# Side-chain replacements in a nanobody against an anti-sigma factor antagonist

The target was an anti-sigma factor antagonist from Streptosporangiaceae.

Target sequence: MDEFTVDLDRHGDIVVIRLHGELDLRTAPTLRDCLAVALSQLDAPIVVVDASRLTFCDSSGVSVLLSGYGLAKAAGGHLALSCVGGRLTRVLEVTGLISHFQIFPTTHEALAELR

Starting nanobody, numbered sequentially: EVQLLESGGGLVQPGGSLRLSCAASGRISGDYSMAWFRQAPGKERELVSEISVLGNINYADSVKGRFTISRDNSKNTLYLQMNSLKPEDTAVYYCNAGGFVGNRWRQYWGQGTLVTVSS

Co-folded model of the target and the binder:
Amino acid sequence: MDEFTVDLDRHGDIVVIRLHGELDLRTAPTLRDCLAVALSQLDAPIVVVDASRLTFCDSSGVSVLLSGYGLAKAAGGHLALSCVGGRLTRVLEVTGLISHFQIFPTTHEALAELR
Amino acid sequence: EVQLLESGGGLVQPGGSLRLSCAASGRISGDYSMAWFRQAPGKERELVSEISVLGNINYADSVKGRFTISRDNSKNTLYLQMNSLKPEDTAVYYCNAGGFVGNRWRQYWGQGTLVTVSS
């Protein structure tokens, strides 16, 4: 059984969400709920979604990320991606969403920049 | 650690009703989601209904209008009221809960309760 898991880590005013496994129609509701919790941590939350351990992502996964971005912006915050592999980059490109996200090579760089 | 125990399954005639219960024990930090899934023989497990972390309620199209999910926080219990049951509702029904335990999102499953709809 493929297991999708999420770790939440707090770095000052930034919440890091680390994804493990496959993000698809089956697992998207889990990420939706995780993002809702992350966005409730702070006023005007900044969330970094670390995709270093993400092994698969399709349009369902991208849709959840886009929805999270919208919720973060509505709350006066921001959502960025880090450690985006080639597969996720290609899905973002094909769906026309690559320019909607701020993408960092590493979580460390995201944290340094978004302070 | 969270443990989930389902009850209320059984044999019922088409058009009948059943009420499933899921008692949760243990701790989940912060808000958590709860859901009912079902798995019929030869089919994949499917979502029946859920209460999301934000409290939003969703139903599969196949059960809308017939099933009602609810939660009693004082008893830490999730319910599924199933009305107008059809043979195609025959399945093992599983309770599911999700939430952060520490910094990691955890999912918990019950052992399931069998619902059989047959004349």
């Amino acid at each position: 059984m493929d297991e999708f898991t999420v770790d939440l880590d707090r770095h000052g005013d930034i919440v890091v969400i680390r994804l493990h496994g496959e993000l698809d129609l089956r697992t998207a509701p889990t990420l939706r709920d995780c993002l809702a919790v992350a966005l409730s941590q702070l006023d005007a939350p900044i969330v970094v979604v670390d995709a270093s351990r993400l092994t698969f992502c399709d349009s369902s996964g991208v849709s959840v990320l886009l929805s999270g971005y919208g919720l973060a912006k509505a709350a006066g915050g921001h959502l960025a991606l880090s450690c985006v592999g080639g597969r996720l980059t290609r899905v973002l490109e094909v769906t026309g969403l690559i320019s909607h996200f701020q993408i960092f090579p590493t979580t460390h760089e995201a944290l340094a920049e978004l302070r | 650690e969270v443990q989930l125990l389902e009850s209320g399954g059984g044999l019922v005639q088409p058009g009948g009703s059943l009420r499933l219960s899921c008692a949760a024990s243990g701790r989940i930090s912060g808000d958590y989601s709860m859901a009912w899934f079902r798995q019929a023989p030869g089919k994949e497990r499917e979502l029946v209904s859920e209460i999301s972390v934000l409290g939003n309620i969703n139903y599969a199209d196949s059960v809308k209008g017939r099933f009602t999910i609810s939660r009693d926080n004082s008893k830490n219990t999730l319910y599924l009221q199933m009305n107008s049951l059809k043979p195609e509702d025959t399945a093992v029904y599983y309770c599911n809960a999700g939430g952060f335990v520490g910094n990691r999102w955890r999912q918990y499953w019950g052992q399931g309760t069998l619902v059989t709809v047959s004349s």

Every structure and binding outcome here came from prediction, not measurement.

## Trial 1: V53→F, N58→A, N103→D

The V53→F, N58→A, N103→D variant was predicted to bind far more weakly than the parent sequence. V53 had rested against target D33 and V37, while N103 had shared a backbone hydrogen bond with target L8. The variant could not be placed reliably, so the cause remained open.

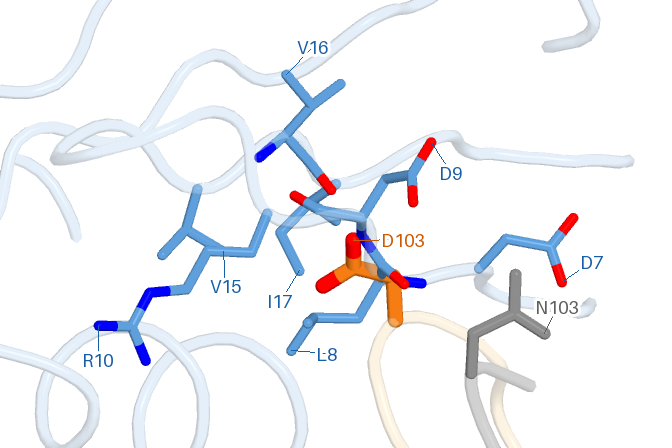
N103→D overlaid on the parent pose near target D7, L8 and D9, with the old side chain gray, the new one orange and target residues blue. Here and below, any dashes link polar atoms that lie close in one sampled model; the text follows the consensus of the predictions, so the two can differ.

## Trial 2: S33→R, V53→G, L54→H

With S33→R, V53→G and L54→H, the parent sequence remained by far the better predicted binder. No dependable pose emerged. V53 and L54 had covered V37 and A36 on the target helix, and glycine and histidine plausibly suited that nonpolar patch poorly.

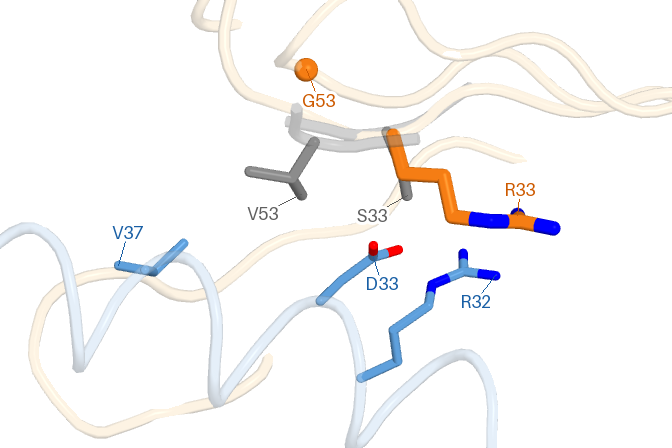
S33→R and V53→G on the parent pose, beside target R32, D33 and V37.

## Trial 3: F100→I, N103→L, R104→Y

After F100→I, N103→L and R104→Y, the complex was expected to form much less readily. F100 had bridged target L8 on the strand and C34 and V37 on the helix, while R104 had lain against target T5. Isoleucine may have lacked the ring's reach, though the variant's placement was uncertain.

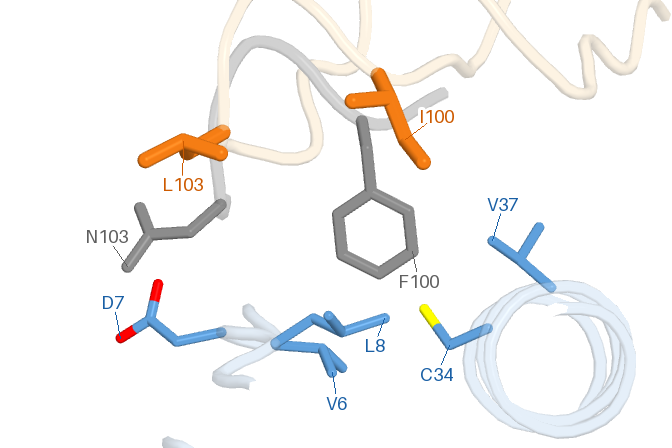
F100→I and N103→L on the parent pose, with target L8, C34 and V37.

## Trial 4: E50→R, S52→P, N103→T

Grafting E50→R, S52→P and N103→T onto the parent sequence greatly loosened its predicted grip. Position 50 traded a salt bridge to target R32 for one to D33, which P52 only grazed. T103 kept the backbone bond to target L8. L54 lost target A36, and W105 exchanged target T30 for V37, suggesting that the CDR2 replacements had shifted the fit.

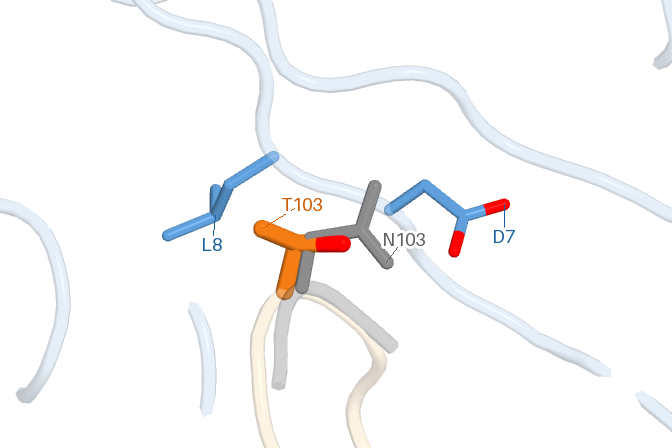
N103→T beside target D7 and L8.

## Trial 5: E50→Y, L54→W, N58→H, W105→S

Against the parent sequence, the E50→Y, L54→W, N58→H, W105→S variant was computed to bind far more weakly. It had no trustworthy pose. Tyrosine lacked the charge that had paired with target R32, and serine could hardly replace an indole spread over target T30, D33 and C34. Either loss may have mattered.

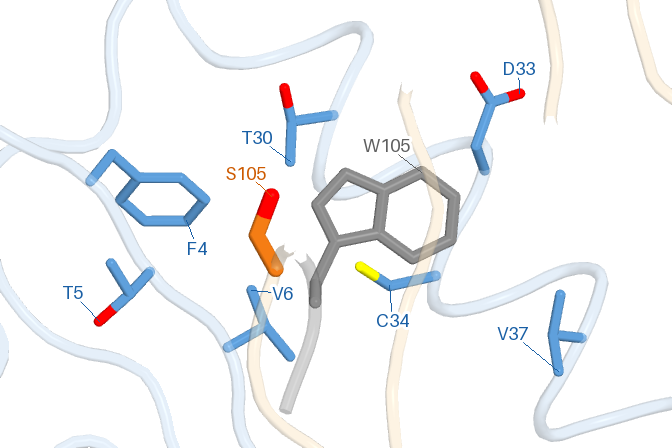
W105→S on the parent pose, among target V6, T30, D33 and C34.

## Trial 6: S33→P, V53→Y, L54→F, R104→Y

S33→P, V53→Y, L54→F and R104→Y left the parent sequence far ahead in predicted binding. Yet contacts appeared: P33 met target D33, Y53 hydrogen-bonded to target S40, F54 reached target L71, and Y104 lay against target D7 instead of T5. Position 53, however, lost its backbone bond and packing with target D33, and W105 left target T30. The new contacts apparently did not compensate.

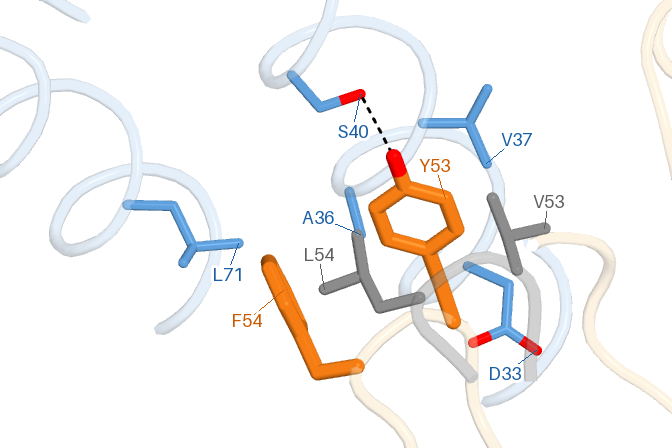
V53→Y and L54→F with target A36, V37, S40 and L71.

## Trial 7: S52→G, V53→I, N103→D

With S52→G, V53→I and N103→D, the complex was predicted to form far less readily. The model gave no reliable geometry. Aspartate at 103 would have approached target D7 and D9, making repulsion one possible cause.

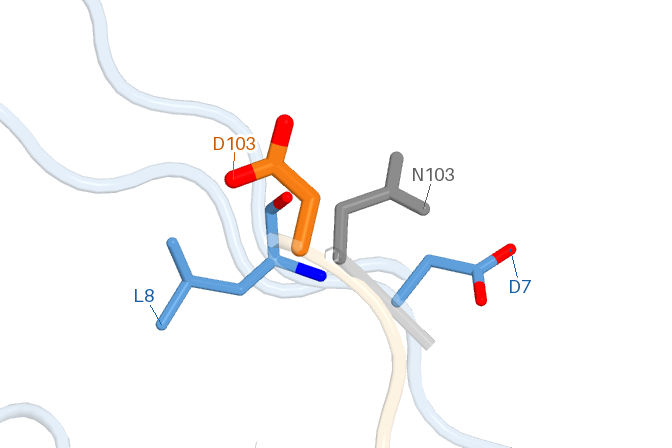
N103→D near target D7 and L8.

## Trial 8: I28→T, L54→F, N103→D, Q107→E

Introducing I28→T, L54→F, N103→D and Q107→E sharply weakened the modelled grip. I28 had made no consistent contact, whereas Q107 had hydrogen-bonded to target T30. The pose was unresolved, but added negative charge in CDR3 probably suited the target's acidic N-terminal stretch badly.

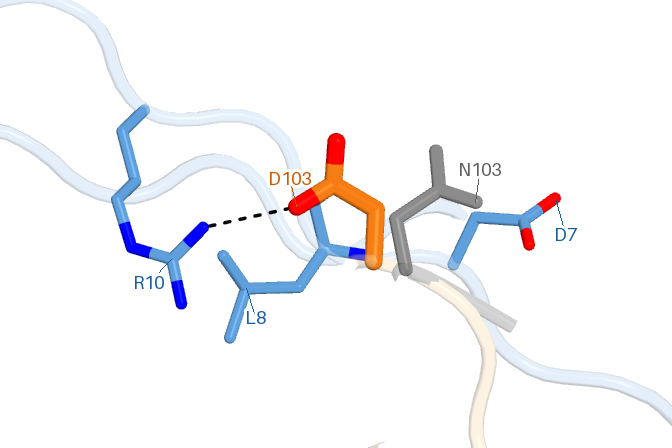
N103→D with target D7, L8 and R10.

## Trial 9: I28→T, S52→D, Q107→S

The I28→T, S52→D, Q107→S variant was expected to bind much more weakly than the parent sequence. D52 formed a salt bridge with target R32 but sat near the like charge of target D33. The shorter S107 lost the bond to target T30, and T28 stayed uninvolved. Repulsion and the missing bond may have outweighed the new bridge.

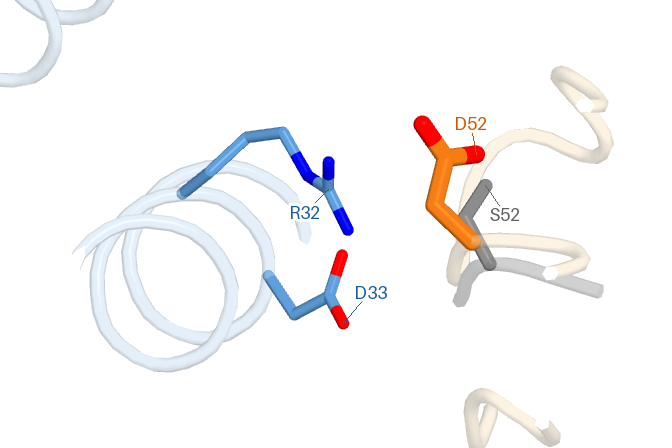
S52→D beside target R32 and D33.

## Trial 10: S33→D, E50→S, F100→S, R104→S

When S33→D, E50→S, F100→S and R104→S went in, the parent sequence stayed much the stronger predicted binder. No convincing pose was found. The serines removed the partner of target R32, the ring against target L8, C34 and V37, and the long side chain over target T5, probably too much to lose together.

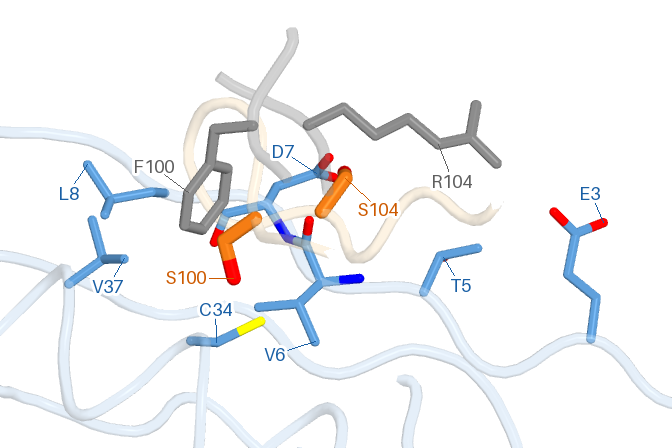
F100→S and R104→S on the parent pose, with target T5, L8, C34 and V37.

## Trial 11: V53→L, L54→F, N58→I, F100→W

After V53→L, L54→F, N58→I and F100→W, the complex was computed to form far less readily. Positions 53, 54 and 100 had all touched the target helix, and all grew while staying hydrophobic. Crowding was a reasonable guess, but the pose was too uncertain to show it.

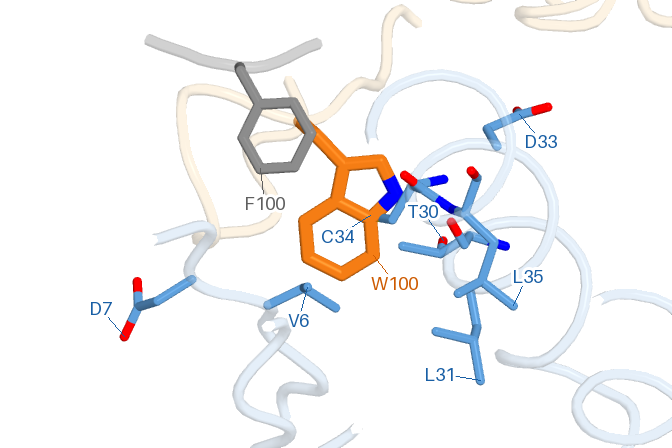
F100→W on the parent pose, near target V6, T30 and C34.

## Trial 12: S33→A, N103→R, Q107→K

Grafting S33→A, N103→R and Q107→K onto the parent sequence improved its predicted grip. A33 settled against target D33, which serine had only brushed. R103 kept the backbone bond to target L8 and added a salt bridge to D9. K107 preserved the hydrogen bond to target T30, packed against it and paired with target D2. Complementing the acidic surface plausibly helped, although no replacement was isolated. All three were carried forward.

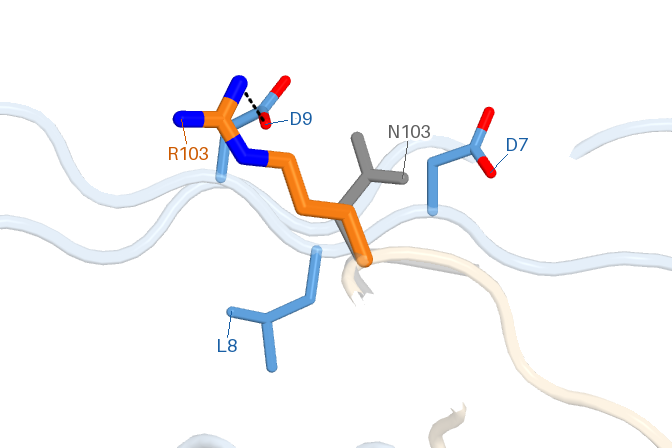
N103→R beside target D7, L8 and D9.

## Trial 13: S29→P, G99→M, R103→T

Against the new parent sequence, the S29→P, G99→M, R103→T variant was predicted to bind more tightly. T103 gave up the salt bridge to target D9 but retained the backbone bond to L8, so that bridge seemed dispensable. W105 gained a backbone hydrogen bond to target T5. The binder's P29 and M99 made no lasting contact; they may have steadied their loops, but the contacts explained little. This variant became the parent sequence.

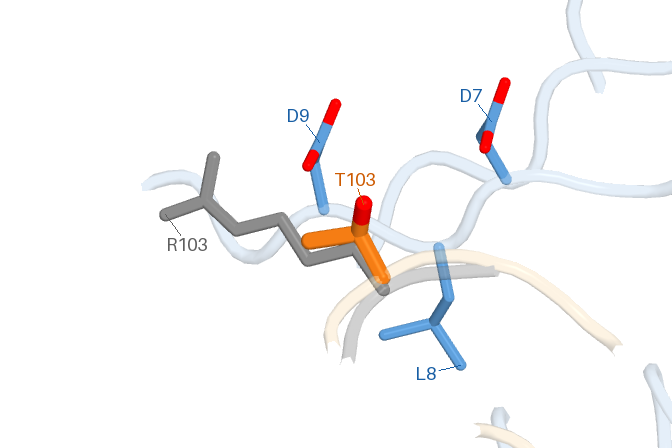
R103→T beside target D7, L8 and D9.

## Trial 14: D31→N, S52→R, F100→D

D31→N, S52→R and F100→D left the parent sequence the far better modelled binder. The nanobody adopted a different pose, with D100 paired to target K73 and neither N31 nor R52 engaged. A carboxylate presumably could not occupy phenylalanine's nonpolar site among target V6, L8, C34 and V37.

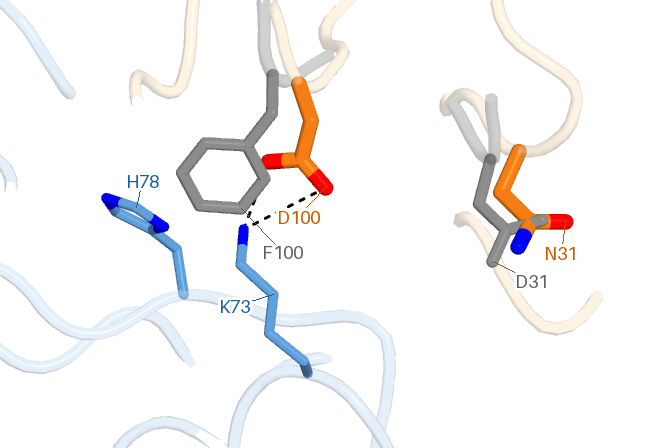
F100→D and D31→N with target K73 and H78, the parent nanobody overlaid on the variant's pose.

## Trial 15: D31→K, S52→G, L54→A, N56→E

With D31→K, S52→G, L54→A and N56→E, the complex was expected to form more readily. K31 packed against target S40, and the previously idle position 56 formed a salt bridge with target R32, despite nearby D33. G52, like serine, only skimmed the target, while A54 surrendered most of the contact with target A36. The new contacts may have outweighed that loss, and all four replacements were kept.

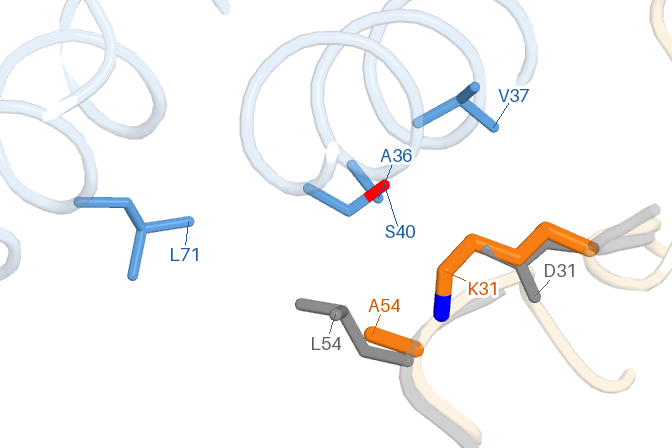
D31→K and L54→A with target A36, V37 and S40.

## Trial 16: V53→T, F100→Y, T103→S

Adding V53→T, F100→Y and T103→S to the parent sequence greatly loosened its computed grip. Y100 hydrogen-bonded to the backbone of target C34 but lost V6. T53 and S103 kept their backbone bonds while losing packing against target A36 and D9, respectively, and K31 left target S40. Even these conservative changes seemed to cost more in packing than a hydrogen bond returned.

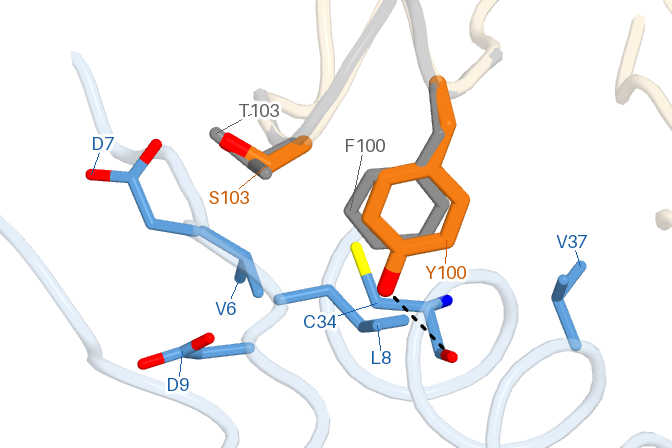
F100→Y and T103→S among target V6, L8, D9 and C34.

## Trial 17: G52→R, V53→N, E56→K

The G52→R, V53→N, E56→K variant was predicted to bind far more weakly than the parent sequence. It could not be positioned with confidence. Positive charges near target R32, one replacing its partner E56, were probably unfavorable, as was a polar amide against target A36 and V37.

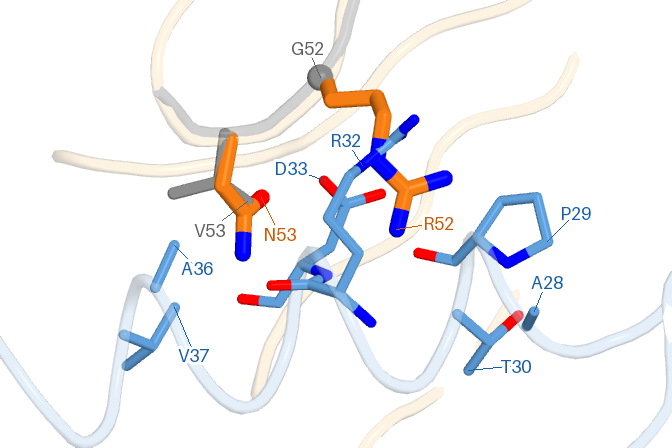
V53→N and G52→R on the parent pose, with target R32, D33, A36 and V37.

## Trial 18: G52→W, A54→M, K107→Y

With G52→W, A54→M and K107→Y, the parent sequence remained far superior in predicted binding. W52 leaned on target R32, and M54 grazed target S40. Y107 hydrogen-bonded to target D33 but forfeited the salt bridge to D2. Although T103 and R104 picked up target D7, both A33 and V53 lost target D33, suggesting that the added bulk had displaced them along the helix.

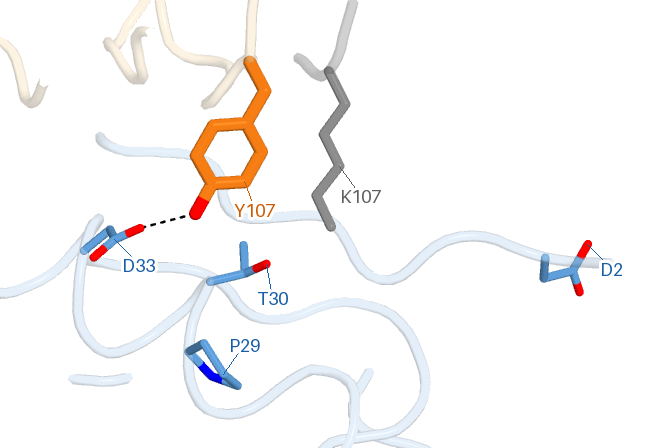
K107→Y with target D2, P29, T30 and D33.

## The final design and what the predictions favored

The best design came from trial 15, with a confidently modelled interface and far better predicted binding than the start. It carried S29→P, D31→K, S33→A, S52→G, L54→A, N56→E, G99→M, N103→T and Q107→K.

Final sequence: EVQLLESGGGLVQPGGSLRLSCAASGRIPGKYAMAWFRQAPGKERELVSEIGVAGEINYADSVKGRFTISRDNSKNTLYLQMNSLKPEDTAVYYCNAGMFVGTRWRKYWGQGTLVTVSS

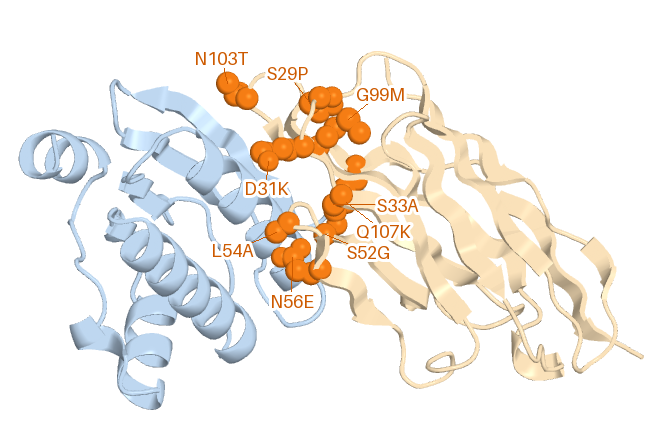
The final complex, with the target pale blue, the nanobody pale orange and side chains differing from the start as orange spheres.

Because replacements always came in groups, preferences at single positions remained inferences. The predictions favored a closely fitted nonpolar core: V53 on target D33, A36 and V37, with the aromatic F100 and W105 spanning strand and helix. Backbone bonds from W105 and position 103 held target V6 and L8, with threonine or arginine acceptable at 103.

Around that core, they favored complementary charges: E50 and E56 toward target R32, R104 toward target D7, and K107 toward target D2. Small residues suited binder positions 33, 52 and 54, while the long K31 reached target S40. The changes to avoid were those seen only in much weaker predicted binders: any tested replacement of E50, V53, F100, R104 or W105, acidic residues in the contacting part of CDR3, and added bulk at 52 or aromatic rings at 54.